Side-chain replacements in a minibinder against an AIG2-like domain protein

The target was the gamma-glutamylcyclotransferase AIG2-like domain-containing protein from Eubacteriales.

Target sequence: MRLYVAYGSNLHKKQMEERCPGAVPYAVGTLEGWELIYRGLEPEKIYATIQKKEGAATPVALWDITPENEKSLDEYEVYPTLYYKEDVPVTLQDGQTITAMVYIMAEEAKPGRPSDTYIQTIREGYGDFGLELSVFEASLEHGCC

Starting binder sequence: MPRSGSSESRREAARESLRMAVAFLKKNGRLSEASLRIIMKIINRRFGVNISIEEAIEMYRSV

This is the structural model for those sequences.
């Protein structure tokens, strides 16, 4: 058992079922002090990441994942080269905090805009978890540069 | 007094990390030389080494 923080396409429950069979939605919450942004290694391969920013907050979901699930995510994220891991506090809806693991893209990656398909996957994921869309929509205007 | 084993061990670990990352990224999509330079920056920072672009290109071609 391990709690994993999703802020991007792994919010999409159907996609997550395919990537990580047996993973269970645990909770929703907020990463306070983290800004949702978009980076990548190639102009056509831009994905979500987060960076520290005072005053920012990013809506997230927590998944309860198996060791097999984490191994699959590590491959997808190209851990530890492209994304690295941190344990971060997550503020739950009731105001409590819990610590969970999150993937963060290496800061050397370049800004860009994700594909429309990737964006729609995240938007649907927000719907799957009942997350507020305003932060996500603002990130597409300000987090791609 | 030099710490040759430690410095050489970091270089060996960095090369292995680069090989694994490049192989995976190549399998799942194309890498440009520009993107390889970004991966090099990540690895050189992480391991405290100075893998050259020539080394990285050679490895990219070999995997």
């Amino acid at each position: 058992m391990r709690l994993y923080v999703a802020y991007g396409s792994n919010l999409h429950k159907k996609q997550m079922e395919e990537r990580c069979p047996g993973a269970v939605p645990y909770a929703v919450g907020t990463l306070e002090g983290w800004e949702l942004i978009y980076r990548g290694l190639e102009p056509e391969k831009i994905y979500a990441t987060i960076q520290k920013k005072e005053g920012a907050a990013t809506p997230v979901a927590l998944w309860d994942i198996t060791p097999e699930n984490e191994k699959s995510l590590d491959e997808y994220e190209v851990y530890p080269t492209l994304y690295y891991k941190e344990d971060v506090p997550v503020t739950l809806q009731d105001g409590q905090t819990i610590t969970a693991m999150v993937y963060i893209m290496a800061e050397e990656a370049k800004p860009g805009r994700p594909s429309d398909t990737y964006i729609q996957t995240i938007r649907e994921g927000y719907g799957d978890f009942g997350l507020e869309l305003s932060v996500f929509e603002a990130s597409l205007e300000h987090g791609c540069c | 007094m030099p710490r040759s084993g430690s410095s050489e061990s970091r270089r060996e670990a960095a090369r292995e990390s680069l090989r694994m990352a490049v192989a995976f990224l190549k399998k799942n999509g194309r890498l440009s030389e520009a993107s390889l330079r970004i991966i090099m920056k990540i690895i050189n920072r992480r391991f405290g080494v100075n893998i050259s672009i020539e080394e990285a290109i050679e490895m990219y071609r070999s995997v």

All binding outcomes rest on computed assessments of predicted structures, and neither structures nor outcomes were measured.

In round 1, the prediction for binder replacements L31→I + S35→M was greatly impaired binding, and the starting design remained the running best. Binder S35, in helix 2, had packed and hydrogen-bonded with target L41 and E42, while loop residue L31 grazed E42. Methionine cannot reproduce the hydroxyl's bonding, but the variant had no reliable placement from which to confirm a cause.

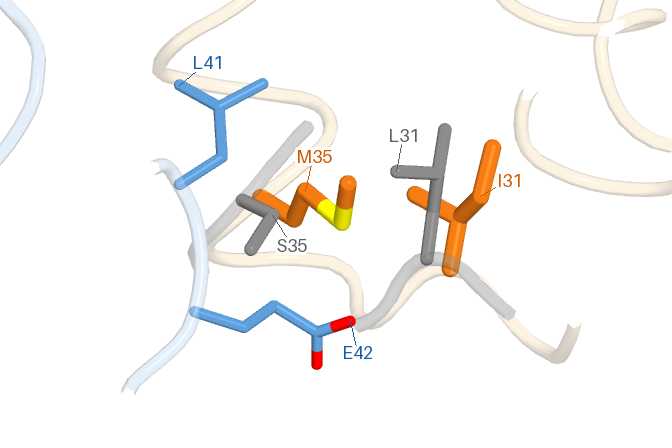
L31→I + S35→M near target L41 and E42, with old side chains gray, new ones orange and target residues blue. Dashes in these pictures mark polar contacts in a single prediction; the text follows the consensus of the predictions, so the two can differ.

With M20→Q + F24→L in place in round 2, the target was predicted to be engaged better, and this design became the running best. In helix 1, L24 kept phenylalanine's packing against target E75 and V78, and Q20 newly brushed target Y79 and P80. Binder K27 gained a salt bridge to E75, N28 bonded to its backbone, and the G29 backbone bonded to target K45, while several contacts with target E42 disappeared. The smaller leucine may have let the helix end settle closer, although neither replacement was tested alone.

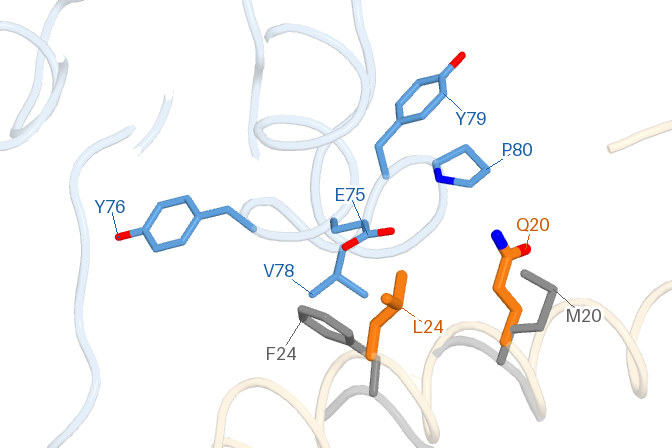
M20→Q + F24→L near target E75, V78, Y79 and P80.

What L25→Y + N28→M + S35→Y + K41→R did in round 3 was sharply reduce predicted binding. Binder L25 and S35 had rested against target V78 and L41, respectively, and the variant could not be placed with confidence. The tyrosines may have crowded these sites, while methionine lacked N28's bonding amide and arginine kept a positive charge near target K110.

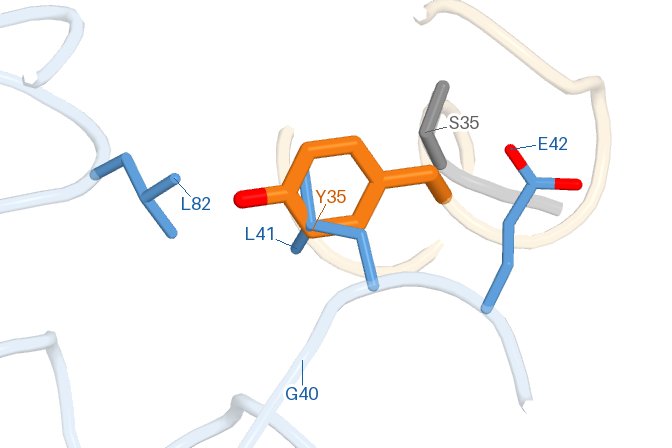
S35→Y, laid onto the earlier design's pose, near target G40, L41, E42 and L82.

Round 4 tested L24→R + S35→T: predicted binding deteriorated greatly versus the running best. R24 still touched target V78 and bonded to the Y79 backbone, but no longer packed against E75. T35 made hydrogen bonds to target L41 and E42, which apparently did not offset the loss of the polar contacts from binder K27, N28 and G29.

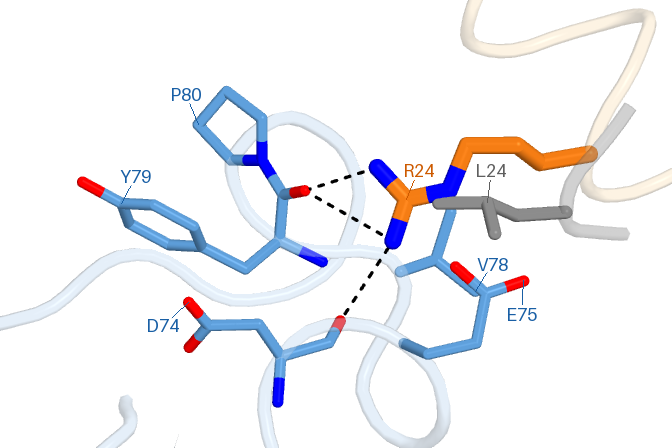
L24→R near target E75, V78 and Y79.

The A34→K + I39→L change in round 5 hurt predicted binding. Binder I39 had spanned target L41 and T81, whereas leucine reached only T81, and K34 gave up alanine's marginal contacts. Binder K27 and N28 also released target E75, although bonds to target E42 returned. Side-chain shape, beyond hydrophobicity alone, may matter at position 39.

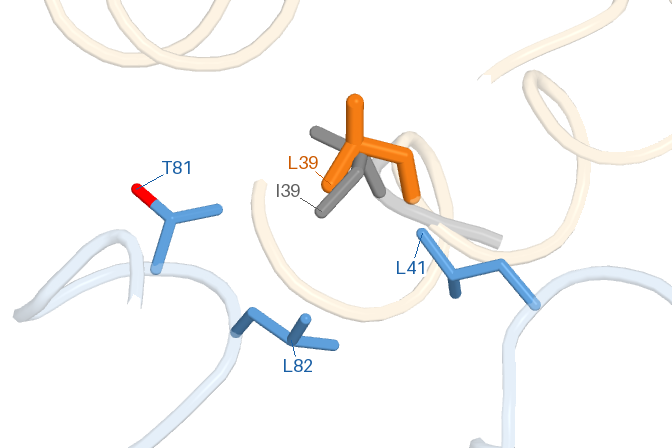
I39→L near target L41, T81 and L82.

With S32→H + I42→Y in round 6, modelled engagement was far worse than for the running best. Binder S32 had hydrogen-bonded to target E42, and binder I42 had sat among target T81, A106 and E108. No dependable complex emerged; an aromatic ring may have been too bulky at either site.

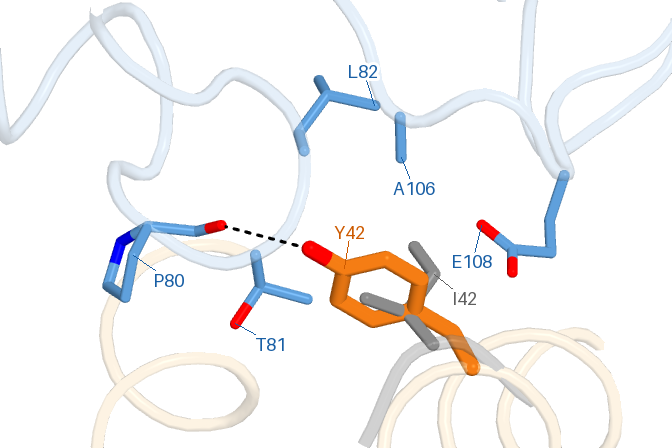
I42→Y near target T81, L82, A106 and E108.

In round 7, the effect of I38→H + I39→Y was a steep fall in predicted binding. Both isoleucines had covered target L41, with I38 also meeting E108 and I39 meeting T81. More polar, rigid rings plausibly fitted less well around the target leucine, although the variant's position remained uncertain.

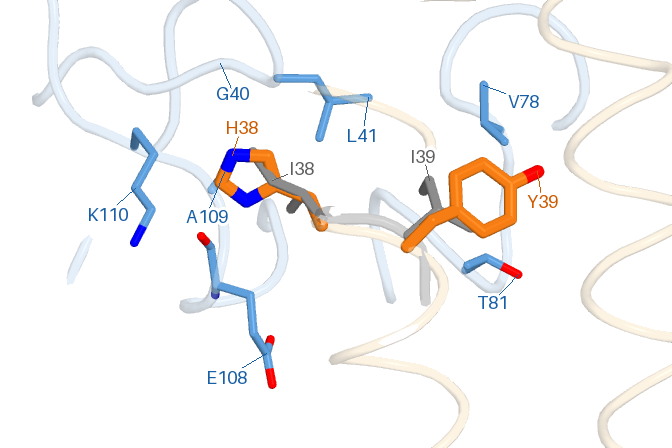
I38→H + I39→Y, laid onto the earlier design's pose, near target L41, T81 and E108.

Round 8 tested L24→Y + I38→D: computed binding fell far below that of the running best. Y24 retained packing against target E75 and V78, but the polar contacts of binder K27, N28 and G29 were absent, as they had been with phenylalanine. D38 left target L41 and E108 for a salt bridge with K110, suggesting that a new charge pair could not repay the combined losses.

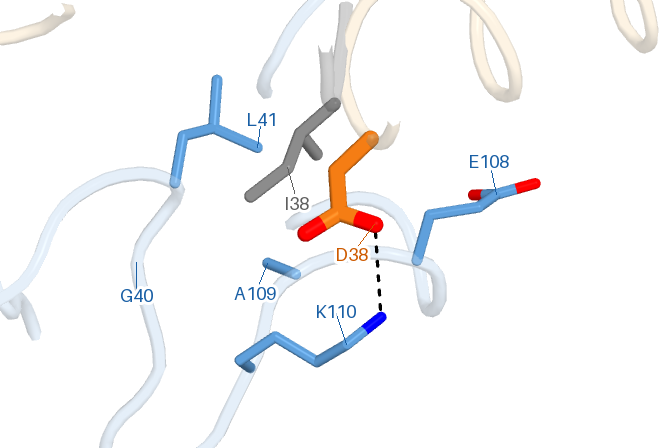
I38→D near target L41, E108 and K110.

The L24→I + I38→L change in round 9 weakened predicted binding. I24 only grazed target E75 and V78, and the same three polar contacts were lost. L38 kept target L41 but exchanged E108 for K110. As in round 8, binder S32 and S35 regained bonds to target E42 without rescuing the design.

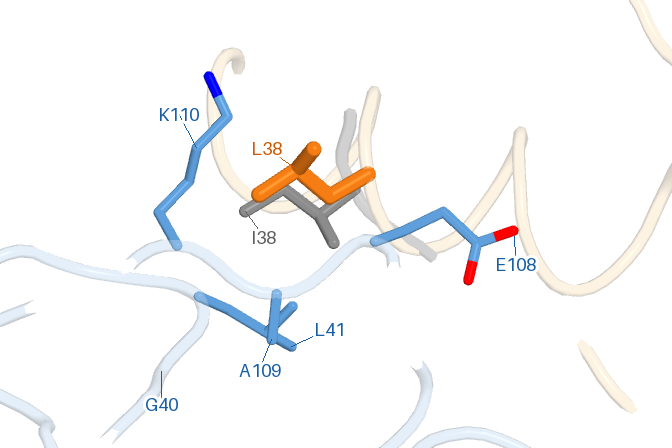
I38→L near target L41, E108 and K110.

In round 10, the prediction for I38→N + I42→W was severely impaired binding. The variant lacked a trustworthy binding geometry. Asparagine presumably offered target L41 less nonpolar surface than isoleucine had, and tryptophan may have overfilled the space beside target T81 and A106.

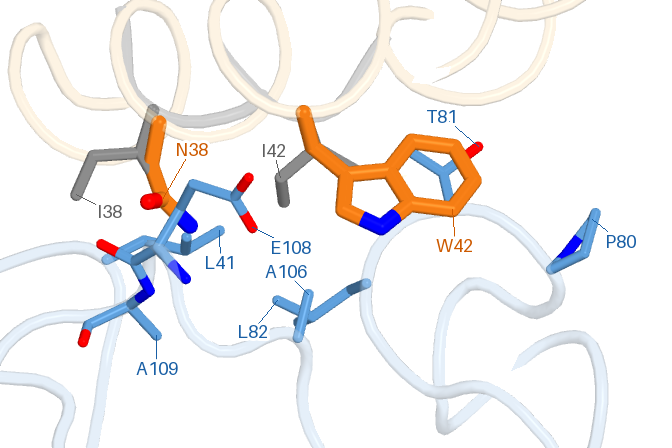
I38→N + I42→W, laid onto the earlier design's pose, near target L41, T81, A106 and E108.

With M1→S + S17→Q in round 11, the target was predicted to be engaged better than by the running best, and both replacements were carried forward. Binder S17, in helix 1, had by then only a glancing contact with target T81, whereas Q17 formed a hydrogen bond to it. Position 1 made no consistent contact in either form. Glutamine's longer reach is thus a plausible explanation, though it was not isolated.

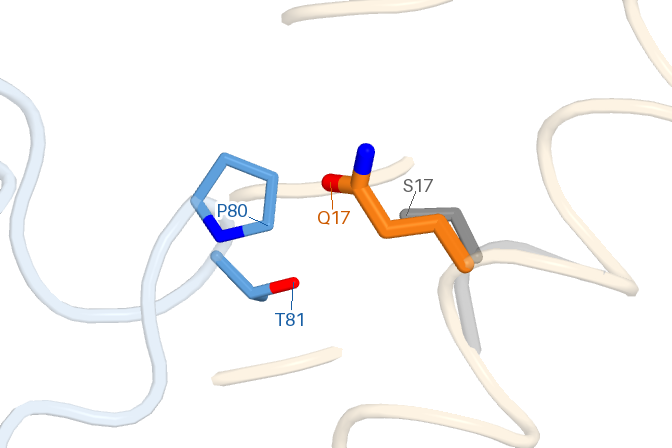
S17→Q near target P80 and T81.

What I38→H + I42→Y did in round 12 was greatly reduce computed binding. The two isoleucines had together covered target L41, T81, L82, A106, E108 and K110. As with the earlier variants containing either replacement, no credible complex resulted, consistent with a preference for aliphatic side chains on this face of helix 2.

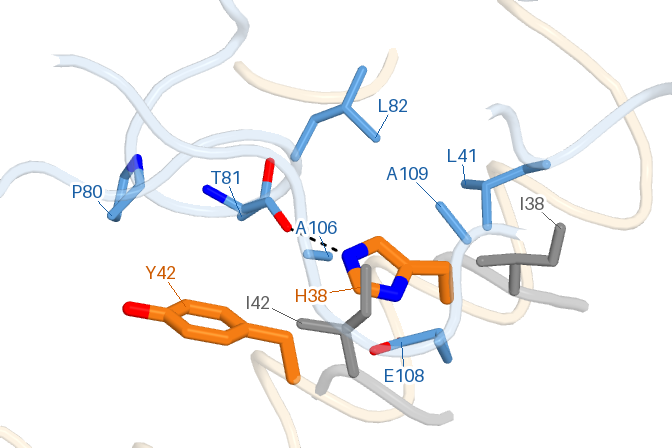
I38→H + I42→Y near target L41, T81, A106 and E108.

Round 13 tested A21→R + L25→H + I38→L + R46→H: predicted binding deteriorated sharply. Binder A21 had lain against target T81, L25 and I38 had shared target L41, and R46 had bonded to the target backbone at P80 and T81. Arginine may have crowded position 21, and histidine may have fallen short at 46, but the variant's uncertain placement left the cause unresolved.

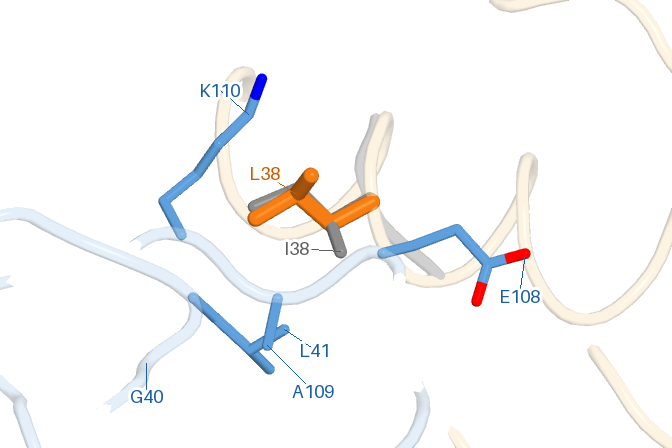
I38→L, laid onto the earlier design's pose, near target L41, E108 and K110.

The Q17→M + I42→H change in round 14 badly hurt predicted binding. It removed the amide that bonded to target T81 and put a polar ring where isoleucine had met target T81, L82, A106 and E108. Either could have contributed, and the new contacts could not be reliably assigned.

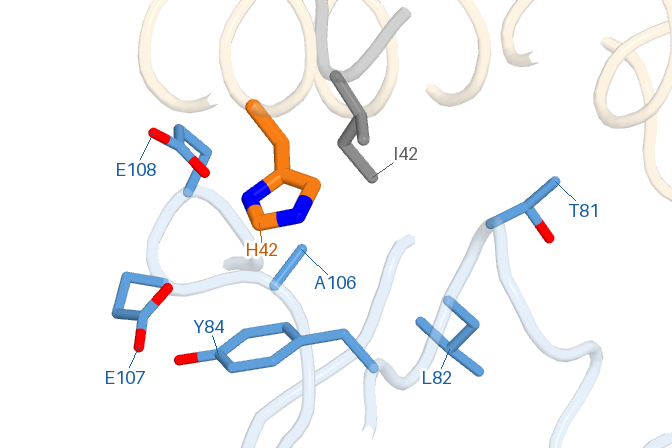
I42→H near target T81, L82, A106 and E108.

In round 15, the prediction for L24→A + I42→L + I43→P + R45→D was much weaker binding. A24 merely brushed target E75, L42 touched only target P80, and P43 lost the packing against target T81. D45 forfeited arginine's salt bridge with target E108, as expected for a charge reversal. Proline may also have distorted helix 2.

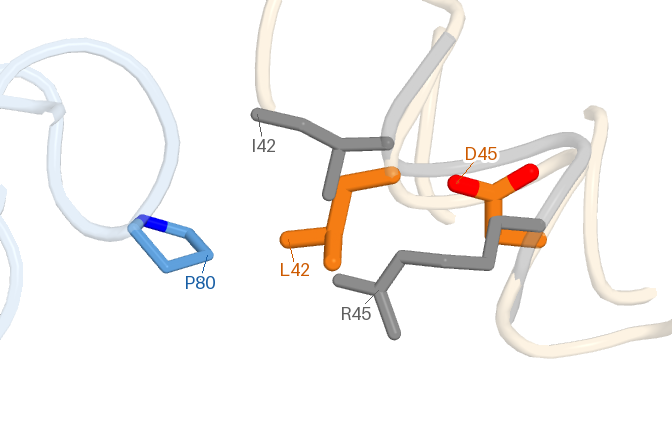
I42→L + R45→D near target P80, with the old binder laid onto the new pose.

With V22→I + N28→Q + E54→D + Y60→E in round 16, modelled engagement improved, and all four replacements entered the running best. Binder N28 had by then only skimmed target E75, Y76 and V78, whereas the longer Q28 hydrogen-bonded to the E75 backbone. Position 22 in helix 1 and positions 54 and 60 in helix 3 had no persistent target contact before or after, but indirect contributions could not be excluded.

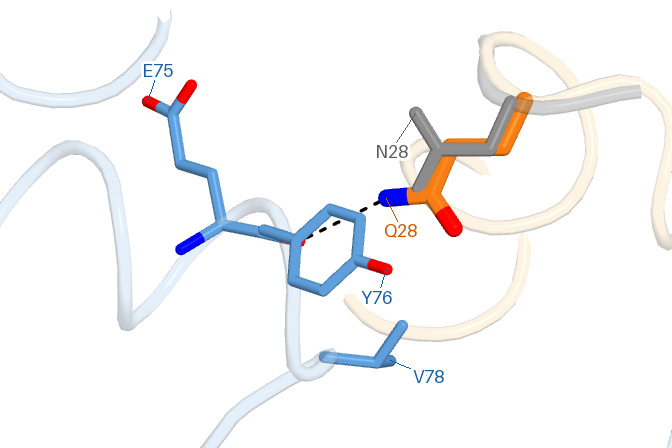
N28→Q near target E75, Y76 and V78.

In round 17, the effect of A21→Q + I43→Q was a large drop in predicted binding. Both glutamines still packed against target T81, and Q21 added a hydrogen bond to it. However, binder Q17 lost its bond to T81, and R46 lost its bonds to the P80 and T81 backbone. The new amides appeared to displace better-placed partners.

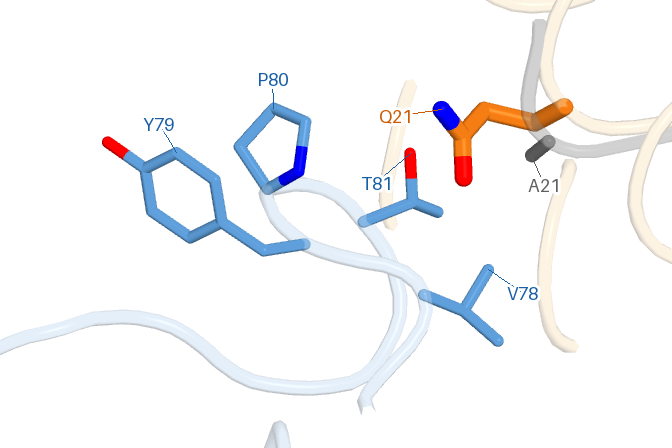
A21→Q near target V78, Y79, P80 and T81.

Round 18 tested S35→H + I38→L: computed binding deteriorated greatly versus the running best. Both residues kept contact with target L41, H35 also reaching target K45 and L38 adding target A109. Despite these and other gains, binder L25 left L41, and G29 and S32 lost their bonds to target K45 and E42, respectively. The larger residue at 35 may have shifted the neighbouring binder loop.

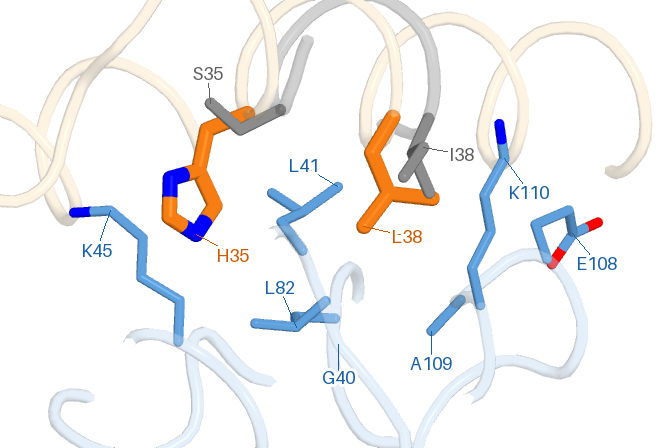
S35→H + I38→L near target L41, K45, E108 and A109.

The round 16 design was the best overall, with a confidently modelled interface and far better predicted binding than the start. It carried M1→S + S17→Q + M20→Q + V22→I + F24→L + N28→Q + E54→D + Y60→E.

Final binder sequence: SPRSGSSESRREAAREQLRQAIALLKKQGRLSEASLRIIMKIINRRFGVNISIDEAIEMERSV

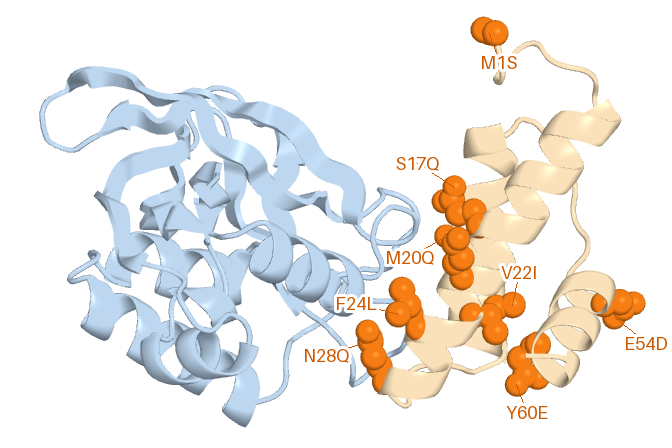
The final complex, with the target pale blue, the binder pale orange and side chains that differ from the start as orange spheres.

Overall, the predictions favored compact aliphatic packing from two binder helices: L24 against target E75 and V78; L25, I38 and I39 around target L41; and A21, I39, I42 and I43 around target T81. A small serine was preferred at binder position 35. Around this core, they favored long polar side chains, with Q17 reaching target T81, Q28 the E75 backbone, R46 the P80 and T81 backbone, and R45 the charge of E108. In the binder loop, G29 and S32 bonded to target K45 and E42. Because replacements always came in groups, individual preferences remain inferences. The predictions disfavored rings or polar groups at binder positions 38, 39 and 42, larger residues at 21 and 35, proline or glutamine at 43, and even exchanges between leucine and isoleucine within the core.